Shaping a minibinder against a bacterial ferredoxin

A glutamine stands on a surface helix of this bacterial ferredoxin, in a site that also holds several charged residues and a glycine-rich turn. The binder is a helical miniprotein of 69 residues. All structures and binding effects described here are computed, and none has been measured.

Target sequence: MALSSVERARKALDQIGGAGIERHIFICALSEKGKCCDRATGEAAWNFLKQRLRELGLAGPKGHVQRTKADCLQICEAGPIVVVWPDGVWYHSCTEEVLERIIQEHLIGGVPVEDFRLYPTR

Starting binder sequence: QYKYSPEEARRRLRRHVRRVARRVRNNPRLRRELARFRRRLASSDGLERNPPEVLASFYRELREILRRA

Co-folded model of the target and the binder:
Amino acid sequence: MALSSVERARKALDQIGGAGIERHIFICALSEKGKCCDRATGEAAWNFLKQRLRELGLAGPKGHVQRTKADCLQICEAGPIVVVWPDGVWYHSCTEEVLERIIQEHLIGGVPVEDFRLYPTR
Amino acid sequence: QYKYSPEEARRRLRRHVRRVARRVRNNPRLRRELARFRRRLASSDGLERNPPEVLASFYRELREILRRA
Repeated sequence: MALSSVERARKALDQIGGAGIERHIFICALSEKGKCCDRATGEAAWNFLKQRLRELGLAGPKGHVQRTKADCLQICEAGPIVVVWPDGVWYHSCTEEVLERIIQEHLIGGVPVEDFRLYPTR
Repeated sequence: QYKYSPEEARRRLRRHVRRVARRVRNNPRLRRELARFRRRLASSDGLERNPPEVLASFYRELREILRRA
């Protein structure tokens, strides 16, 4: 109709937070080889992440957090694997319980969850 | 299977408060703000009634104190 594909993409970006996005959480929860976690665990983690970020108002048009399920983050061990940018913090074993802690303590509270960081601070 | 525990949430919040306390230890105003936060946390039953949103509100307050440290 009247909007170009670029204009439609701009509108789509607004719907996921636009310029208000301050952090992006990436999760690799699916392994085709089954080496990082089983598929049921990975799907539960991804669905929980999406739902909780929406429920808490962190994601969406007025949210400041965006989330992506990555096909691969090149760490095929101790999954689900998560990284939070721009902080550069990587997490292992990111089941629903760990994701709740990441959301609350790190994304909201501003302090990484050291118990599950791949590179813990001493 | 993940199941929310108010007791665990309080334990983790108190751990987080100790972390914030170290960051503001040389700021009397922020120490007083943190002391008031501790009292509200101790007297609240909100974690039992509406856990995710109440938990988020507590962490949001702690984040604000950290930002001003």

Each variant makes one swap in the parent sequence, meaning the best design so far, and is compared with it.

Variant 1. What happens on changing histidine 16 to tyrosine in the binder's first helix? Result: The variant ranks far worse. His16 rests against the target's Glu105 and Val111, whereas with tyrosine no reliable complex is predicted. The larger ring may fit this spot poorly, and the histidine stays.

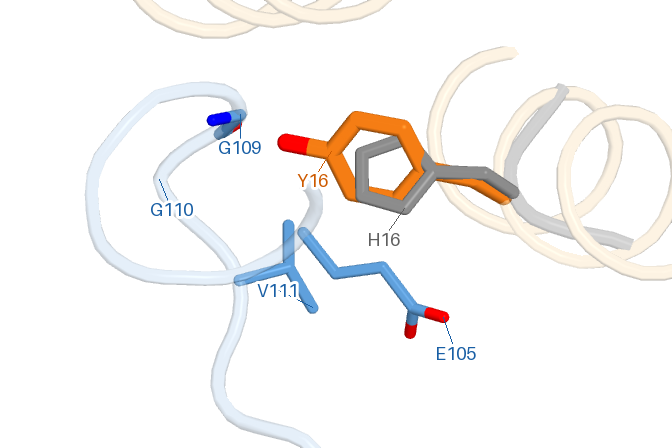
Histidine 16 to tyrosine, overlaid on the parent's pose near target Glu105 and Val111, with the old side chain gray, the new one orange and target residues blue. Dashes in these pictures mark polar contacts in a single prediction; a bond that most other predictions lack is treated as absent in the text.

Variant 2. How does alanine 56 to serine, in the third helix, fare? Result: The calculation disfavors it. The backbone of Ala56 hydrogen-bonds to the target's Gln104, and serine also bonds to that glutamine. The binder's Pro52, however, loses its own bond to Gln104 and its contact with target Arg52, while binder Tyr2 leaves Glu96. New contacts with the target's Gly110 and Pro112 do not compensate, suggesting that even an added hydroxyl disturbs how this helix sits.

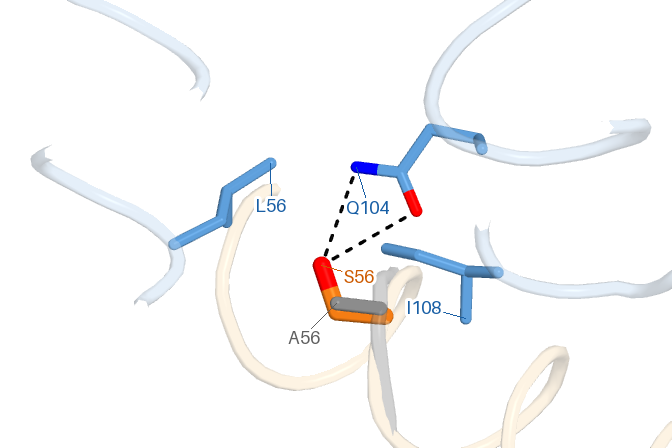
Alanine 56 to serine, with target Leu56, Gln104 and Ile108.

Variant 3. What does glutamate 53 to valine do, earlier in the same helix? Result: Binding is predicted to be much weaker. Glu53 only grazes the target's Glu55 and Leu56, yet the valine variant has no dependable bound position. Such light contacts do not explain the loss. One possibility is that valine, which branches close to the backbone, suits a helix less well.

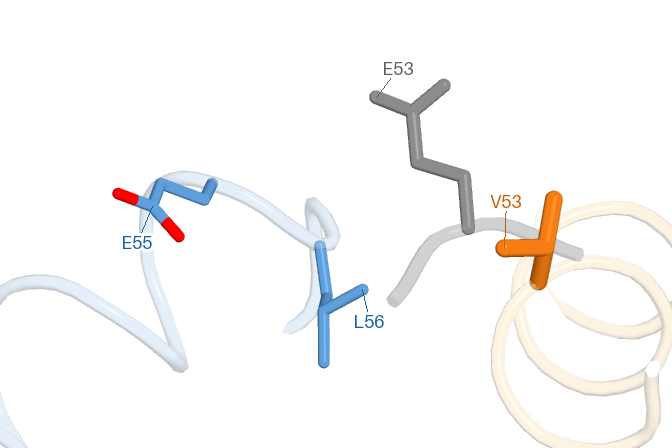
Glutamate 53 to valine, with target Glu55 and Leu56.

Variant 4. What follows from arginine 63 to glutamate, farther along the third helix? Result: This swap is predicted to be strongly deleterious. Arg63 lies across the target's Gly109 and Gly110, close to the like charge of target Arg23. Glutamate could in principle attract Arg23, but no convincing complex emerges. The arginine's fit against the glycine turn seems to outweigh any repulsion.

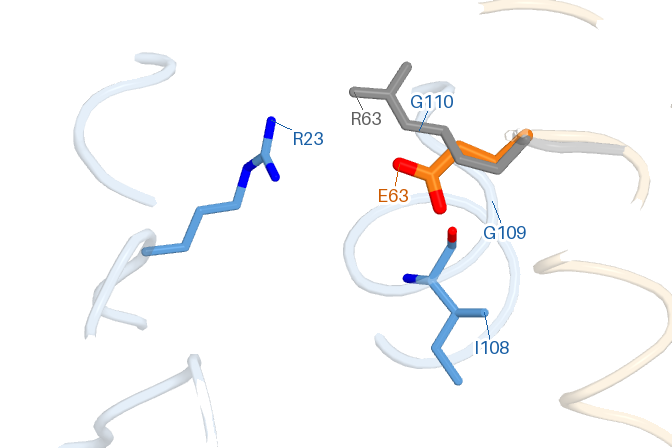
Arginine 63 to glutamate, overlaid on the parent's pose near target Arg23, Gly109 and Gly110.

Variant 5. How does the third helix respond to leucine 55 to tyrosine? Result: The design ranks much worse. The binder's Leu55 presses against target Gln104, and with tyrosine the placement of the binder becomes uncertain. A long, rigid ring with a polar tip probably cannot reproduce leucine's compact nonpolar contact. The starting design remains the parent sequence.

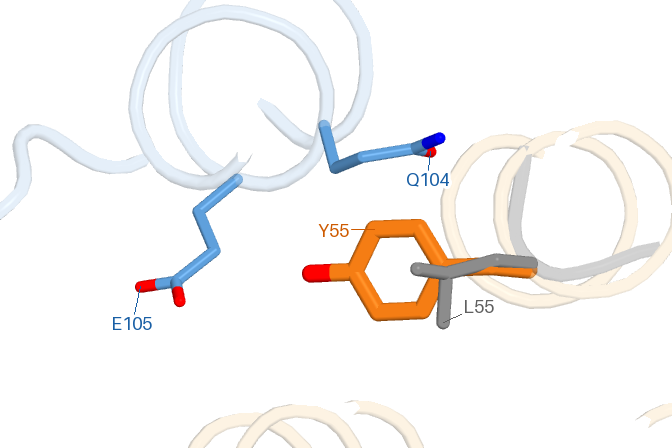
Leucine 55 to tyrosine, overlaid on the parent's pose near target Gln104 and Glu105.

Variant 6. What is the effect of arginine 15 to glutamate in the first helix? Result: The variant ranks better. Arg15 forms a salt bridge with the target's Asp115 but also sits near the positive charge of target Arg101. Glu15 makes no consistent contact with the target in this model, so the gain plausibly comes from relieving repulsion, even at the cost of a salt bridge. The swap is carried forward in the new parent sequence.

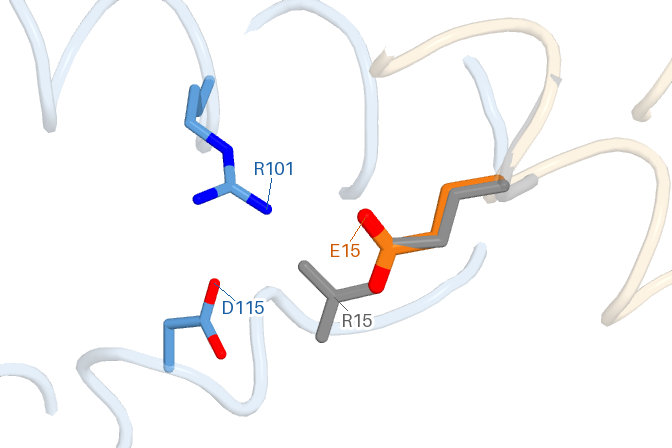
Arginine 15 to glutamate, with target Arg101 and Asp115.

Variant 7. With Glu15 in place, how does arginine 63 to isoleucine compare? Result: It is heavily disfavored by the calculation. In this parent, Arg63 hydrogen-bonds to the backbone of the target's Leu107 and Ile108 while covering Gly109 and Gly110. Isoleucine leaves the binder without a credible pose. It would remove the like charge near Arg23, but its side chain cannot form those bonds, a likely reason for the loss.

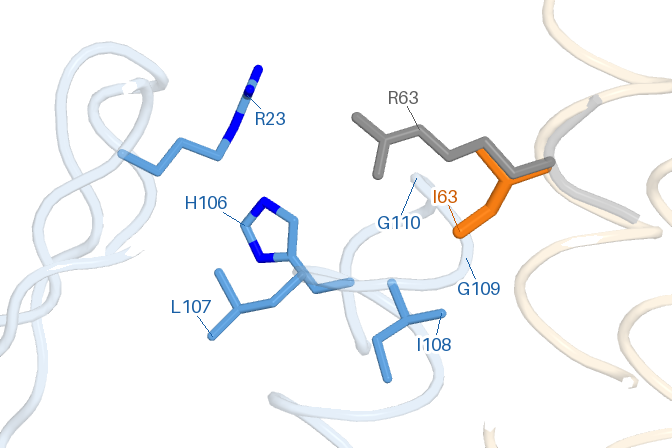
Arginine 63 to isoleucine, overlaid on the parent's pose near target Arg23 and Leu107 through Gly110.

Variant 8. What comes of alanine 56 to leucine? Result: The variant is predicted to bind far more weakly. Alanine lies close enough to the target for its backbone to bond with Gln104, while leucine gives no reliable complex. Taken with the serine variant, this suggests there is little room between the two helices here.

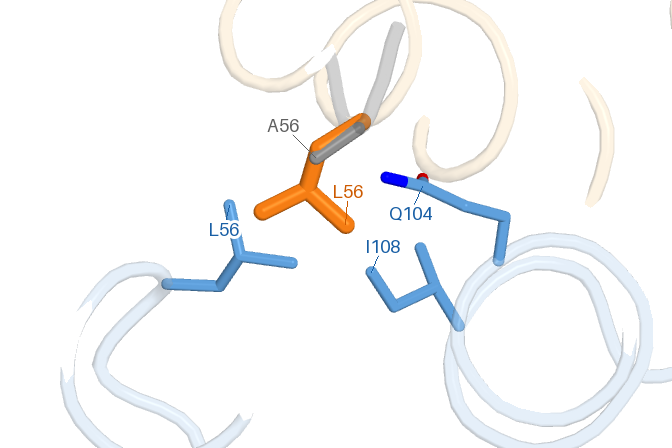
Alanine 56 to leucine, overlaid on the parent's pose near target Leu56, Gln104 and Ile108.

Variant 9. How does tyrosine 59 to serine, in the third helix, affect the design? Result: It ranks far below the parent sequence. Tyr59 spreads over the target's Gln104, Glu105, Ile108 and Gly109, and the serine variant cannot be placed with confidence. Serine retains a hydroxyl but lacks the reach and flat surface that presumably let tyrosine cover this patch.

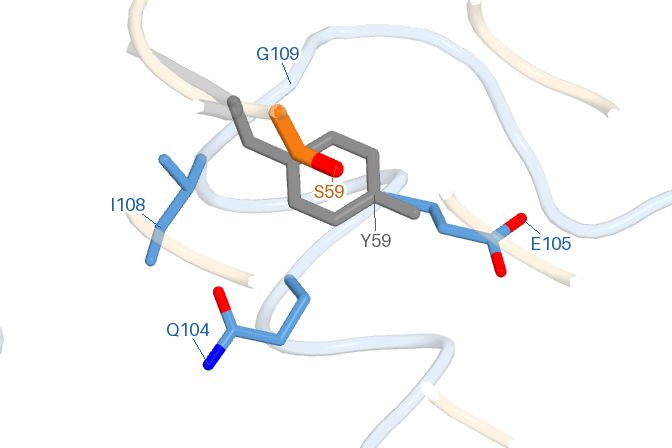
Tyrosine 59 to serine, overlaid on the parent's pose near target Gln104, Glu105, Ile108 and Gly109.

Variant 10. What does arginine 12 to glutamate do in the first helix? Result: The swap is predicted to be highly deleterious. Arg12 leans on the target's Arg101 despite their like charges and forms a salt bridge with Asp115. Glu12 keeps the Arg101 contact and adds a salt bridge to it, but gives up Asp115 and comes near the negative charge of target Glu105. Binder Tyr2 also loses touch with Glu96. With Glu15 one turn away, a second acid may make this face too negative.

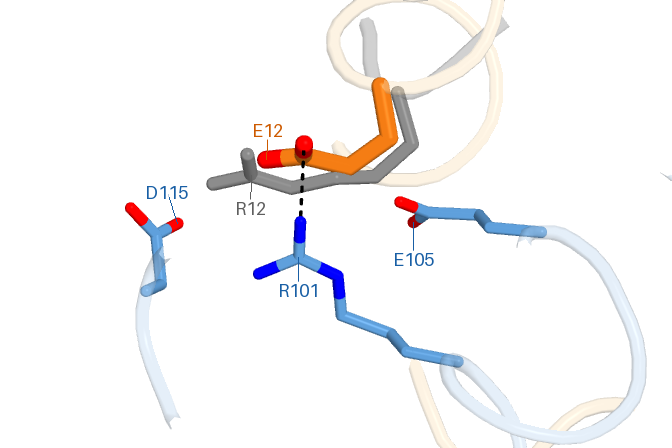
Arginine 12 to glutamate, with target Arg101, Glu105 and Asp115.

Variant 11. Where does tyrosine 59 to leucine rank? Result: Far worse than the parent sequence. The tyrosine's packing against the target from Gln104 to Gly109 gives way to an uncertain pose. Leucine is sizeable and nonpolar, so hydrophobicity alone appears insufficient, and the ring's shape or length probably matters.

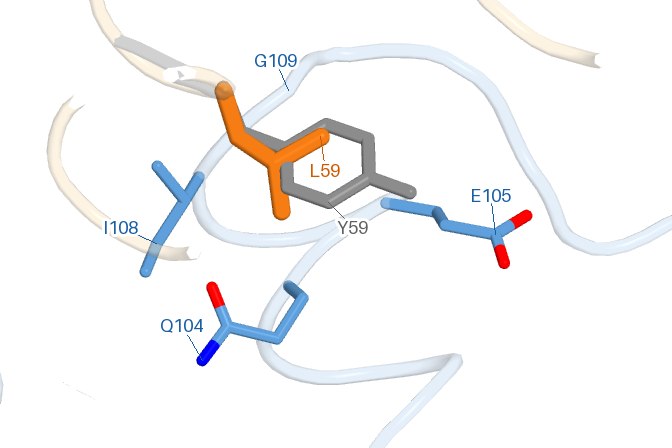
Tyrosine 59 to leucine, overlaid on the parent's pose near target Gln104, Glu105, Ile108 and Gly109.

Variant 12. What happens with arginine 63 to lysine? Result: Much weaker binding is predicted. Lysine preserves the positive charge, yet no trustworthy complex forms in the model. Arginine's flat guanidinium group can donate hydrogen bonds in several directions, which may be what lets it reach the backbone of target Leu107 and Ile108 while lying against the glycines. That reading also fits the glutamate and isoleucine variants.

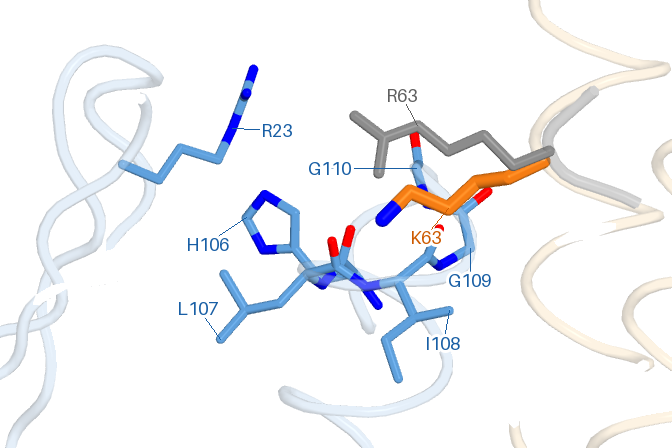
Arginine 63 to lysine, overlaid on the parent's pose near target Arg23 and Leu107 through Gly110.

Variant 13. How is alanine 56 to valine judged? Result: The calculation strongly disfavors it. Valine touches the target's Ile108, and binder Leu66 picks up Gly110, but the backbone bond from position 56 to Gln104 disappears. Binder Pro52 also parts from target Arg52, and binder Tyr2 from Glu96 and Glu97. The extra bulk seems to shift the binder, costing more than the new packing returns.

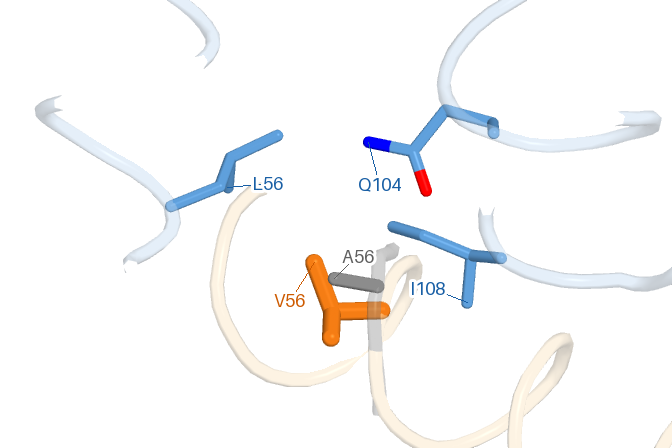
Alanine 56 to valine, with target Leu56, Gln104 and Ile108.

Variant 14. What does histidine 16 to tyrosine do now that the parent sequence carries Glu15? Result: The variant ranks worse. This time a complex is modelled, and it shows what changes: His16 touches the target's Glu105, Gly109 and Val111, whereas Tyr16 keeps only Val111. The smaller ring apparently nestles against this turn more closely.

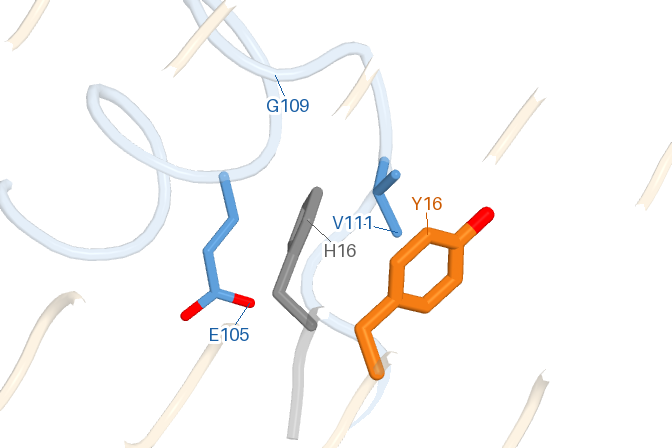
Histidine 16 to tyrosine, with target Glu105, Gly109 and Val111.

Variant 15. What is the outcome of tyrosine 59 to alanine? Result: The swap is predicted to be severely deleterious. A methyl group replaces the ring that covers the target's Gln104, Glu105, Ile108 and Gly109, and no well-defined pose remains. Together with serine and leucine, it points to Tyr59 as an anchor of the interface.

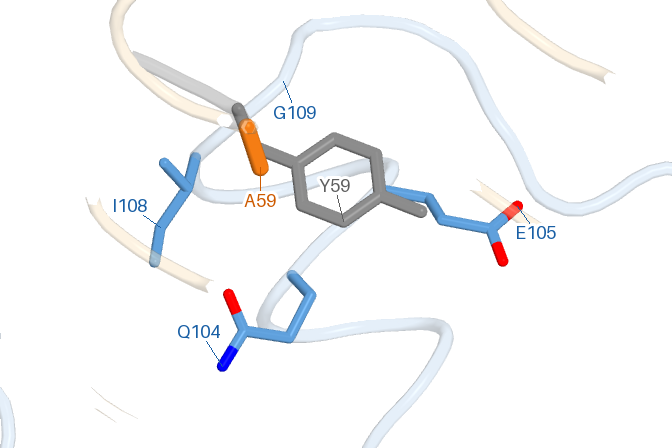
Tyrosine 59 to alanine, overlaid on the parent's pose near target Gln104, Glu105, Ile108 and Gly109.

Variant 16. How does leucine 55 to tyrosine behave alongside Glu15? Result: It ranks far worse here too. Leucine still rests on the target's Gln104, and tyrosine again yields no reliable complex. The same outcome in both parents suggests a local problem of fit, which the charge change on the first helix does not relieve.

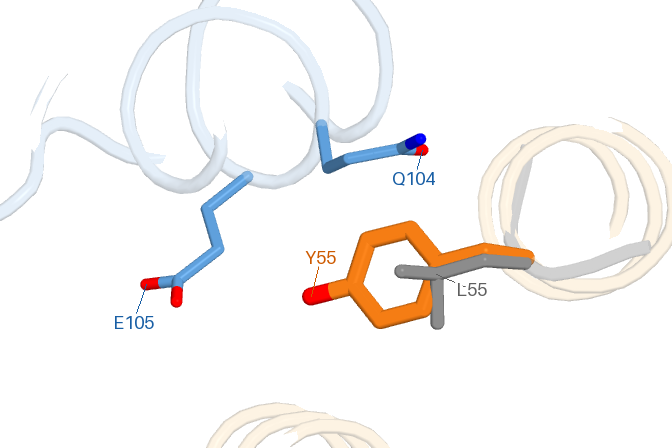
Leucine 55 to tyrosine, overlaid on the parent's pose near target Gln104 and Glu105.

Variant 17. What follows from arginine 12 to histidine? Result: This swap is predicted to be beneficial and is kept. His12 still lies against the target's Arg101, without the like-charge pairing, although the salt bridge to Asp115 goes. The binder's N-terminal loop rearranges: Gln1 bonds through its backbone to target Arg52, and Lys3 meets Phe48 and Glu96 as Tyr2 leaves Glu96 and Glu97. Binder Arg63 loses its bond to Leu107. A mostly neutral ring plausibly suits a spot between Arg101 and Glu105 better than either charge.

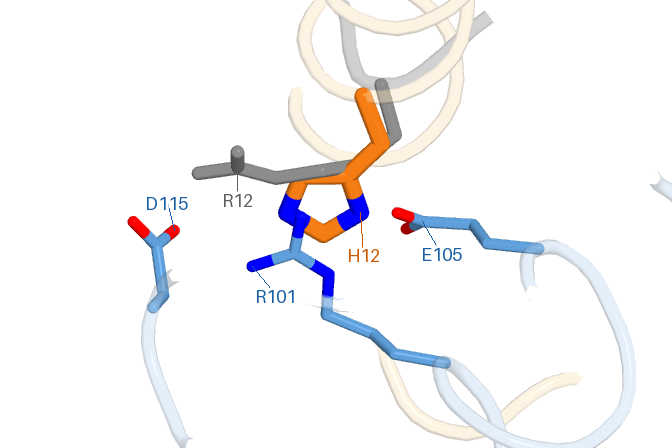
Arginine 12 to histidine, with target Arg101, Glu105 and Asp115.

The best design combines arginine 15 to glutamate with arginine 12 to histidine. It ranks far better than the starting design, and its interface is predicted with confidence. In this model Glu15 forms a salt bridge with the target's Arg101, though it also lies near the like charge of Asp115.

Final binder sequence: QYKYSPEEARRHLREHVRRVARRVRNNPRLRRELARFRRRLASSDGLERNPPEVLASFYRELREILRRA

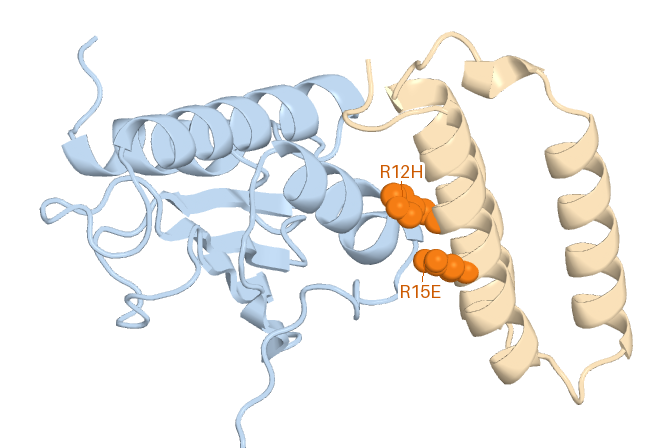
The whole final complex, with the target pale blue, the binder pale orange and the side chains changed from the start as orange spheres.

What does this target want from a binder? The predictions favor a third helix seated closely on the target's stretch from Gln104 to Gly110. That means a compact leucine at binder position 55, a small alanine at 56, tyrosine's broad ring at 59, and an arginine at 63 to bond with the target's backbone. Glu53 is also preferred over valine, for reasons its contacts do not reveal.

On the first helix, the predictions favor histidine at 16 against the target's Glu105, Gly109 and Val111, and less positive charge facing Arg101, achieved with histidine at 12 and glutamate at 15. They argue against a second acid at 12, tyrosine at 16 or 55, added bulk at 56, smaller side chains at 59, and even the conservative lysine at 63.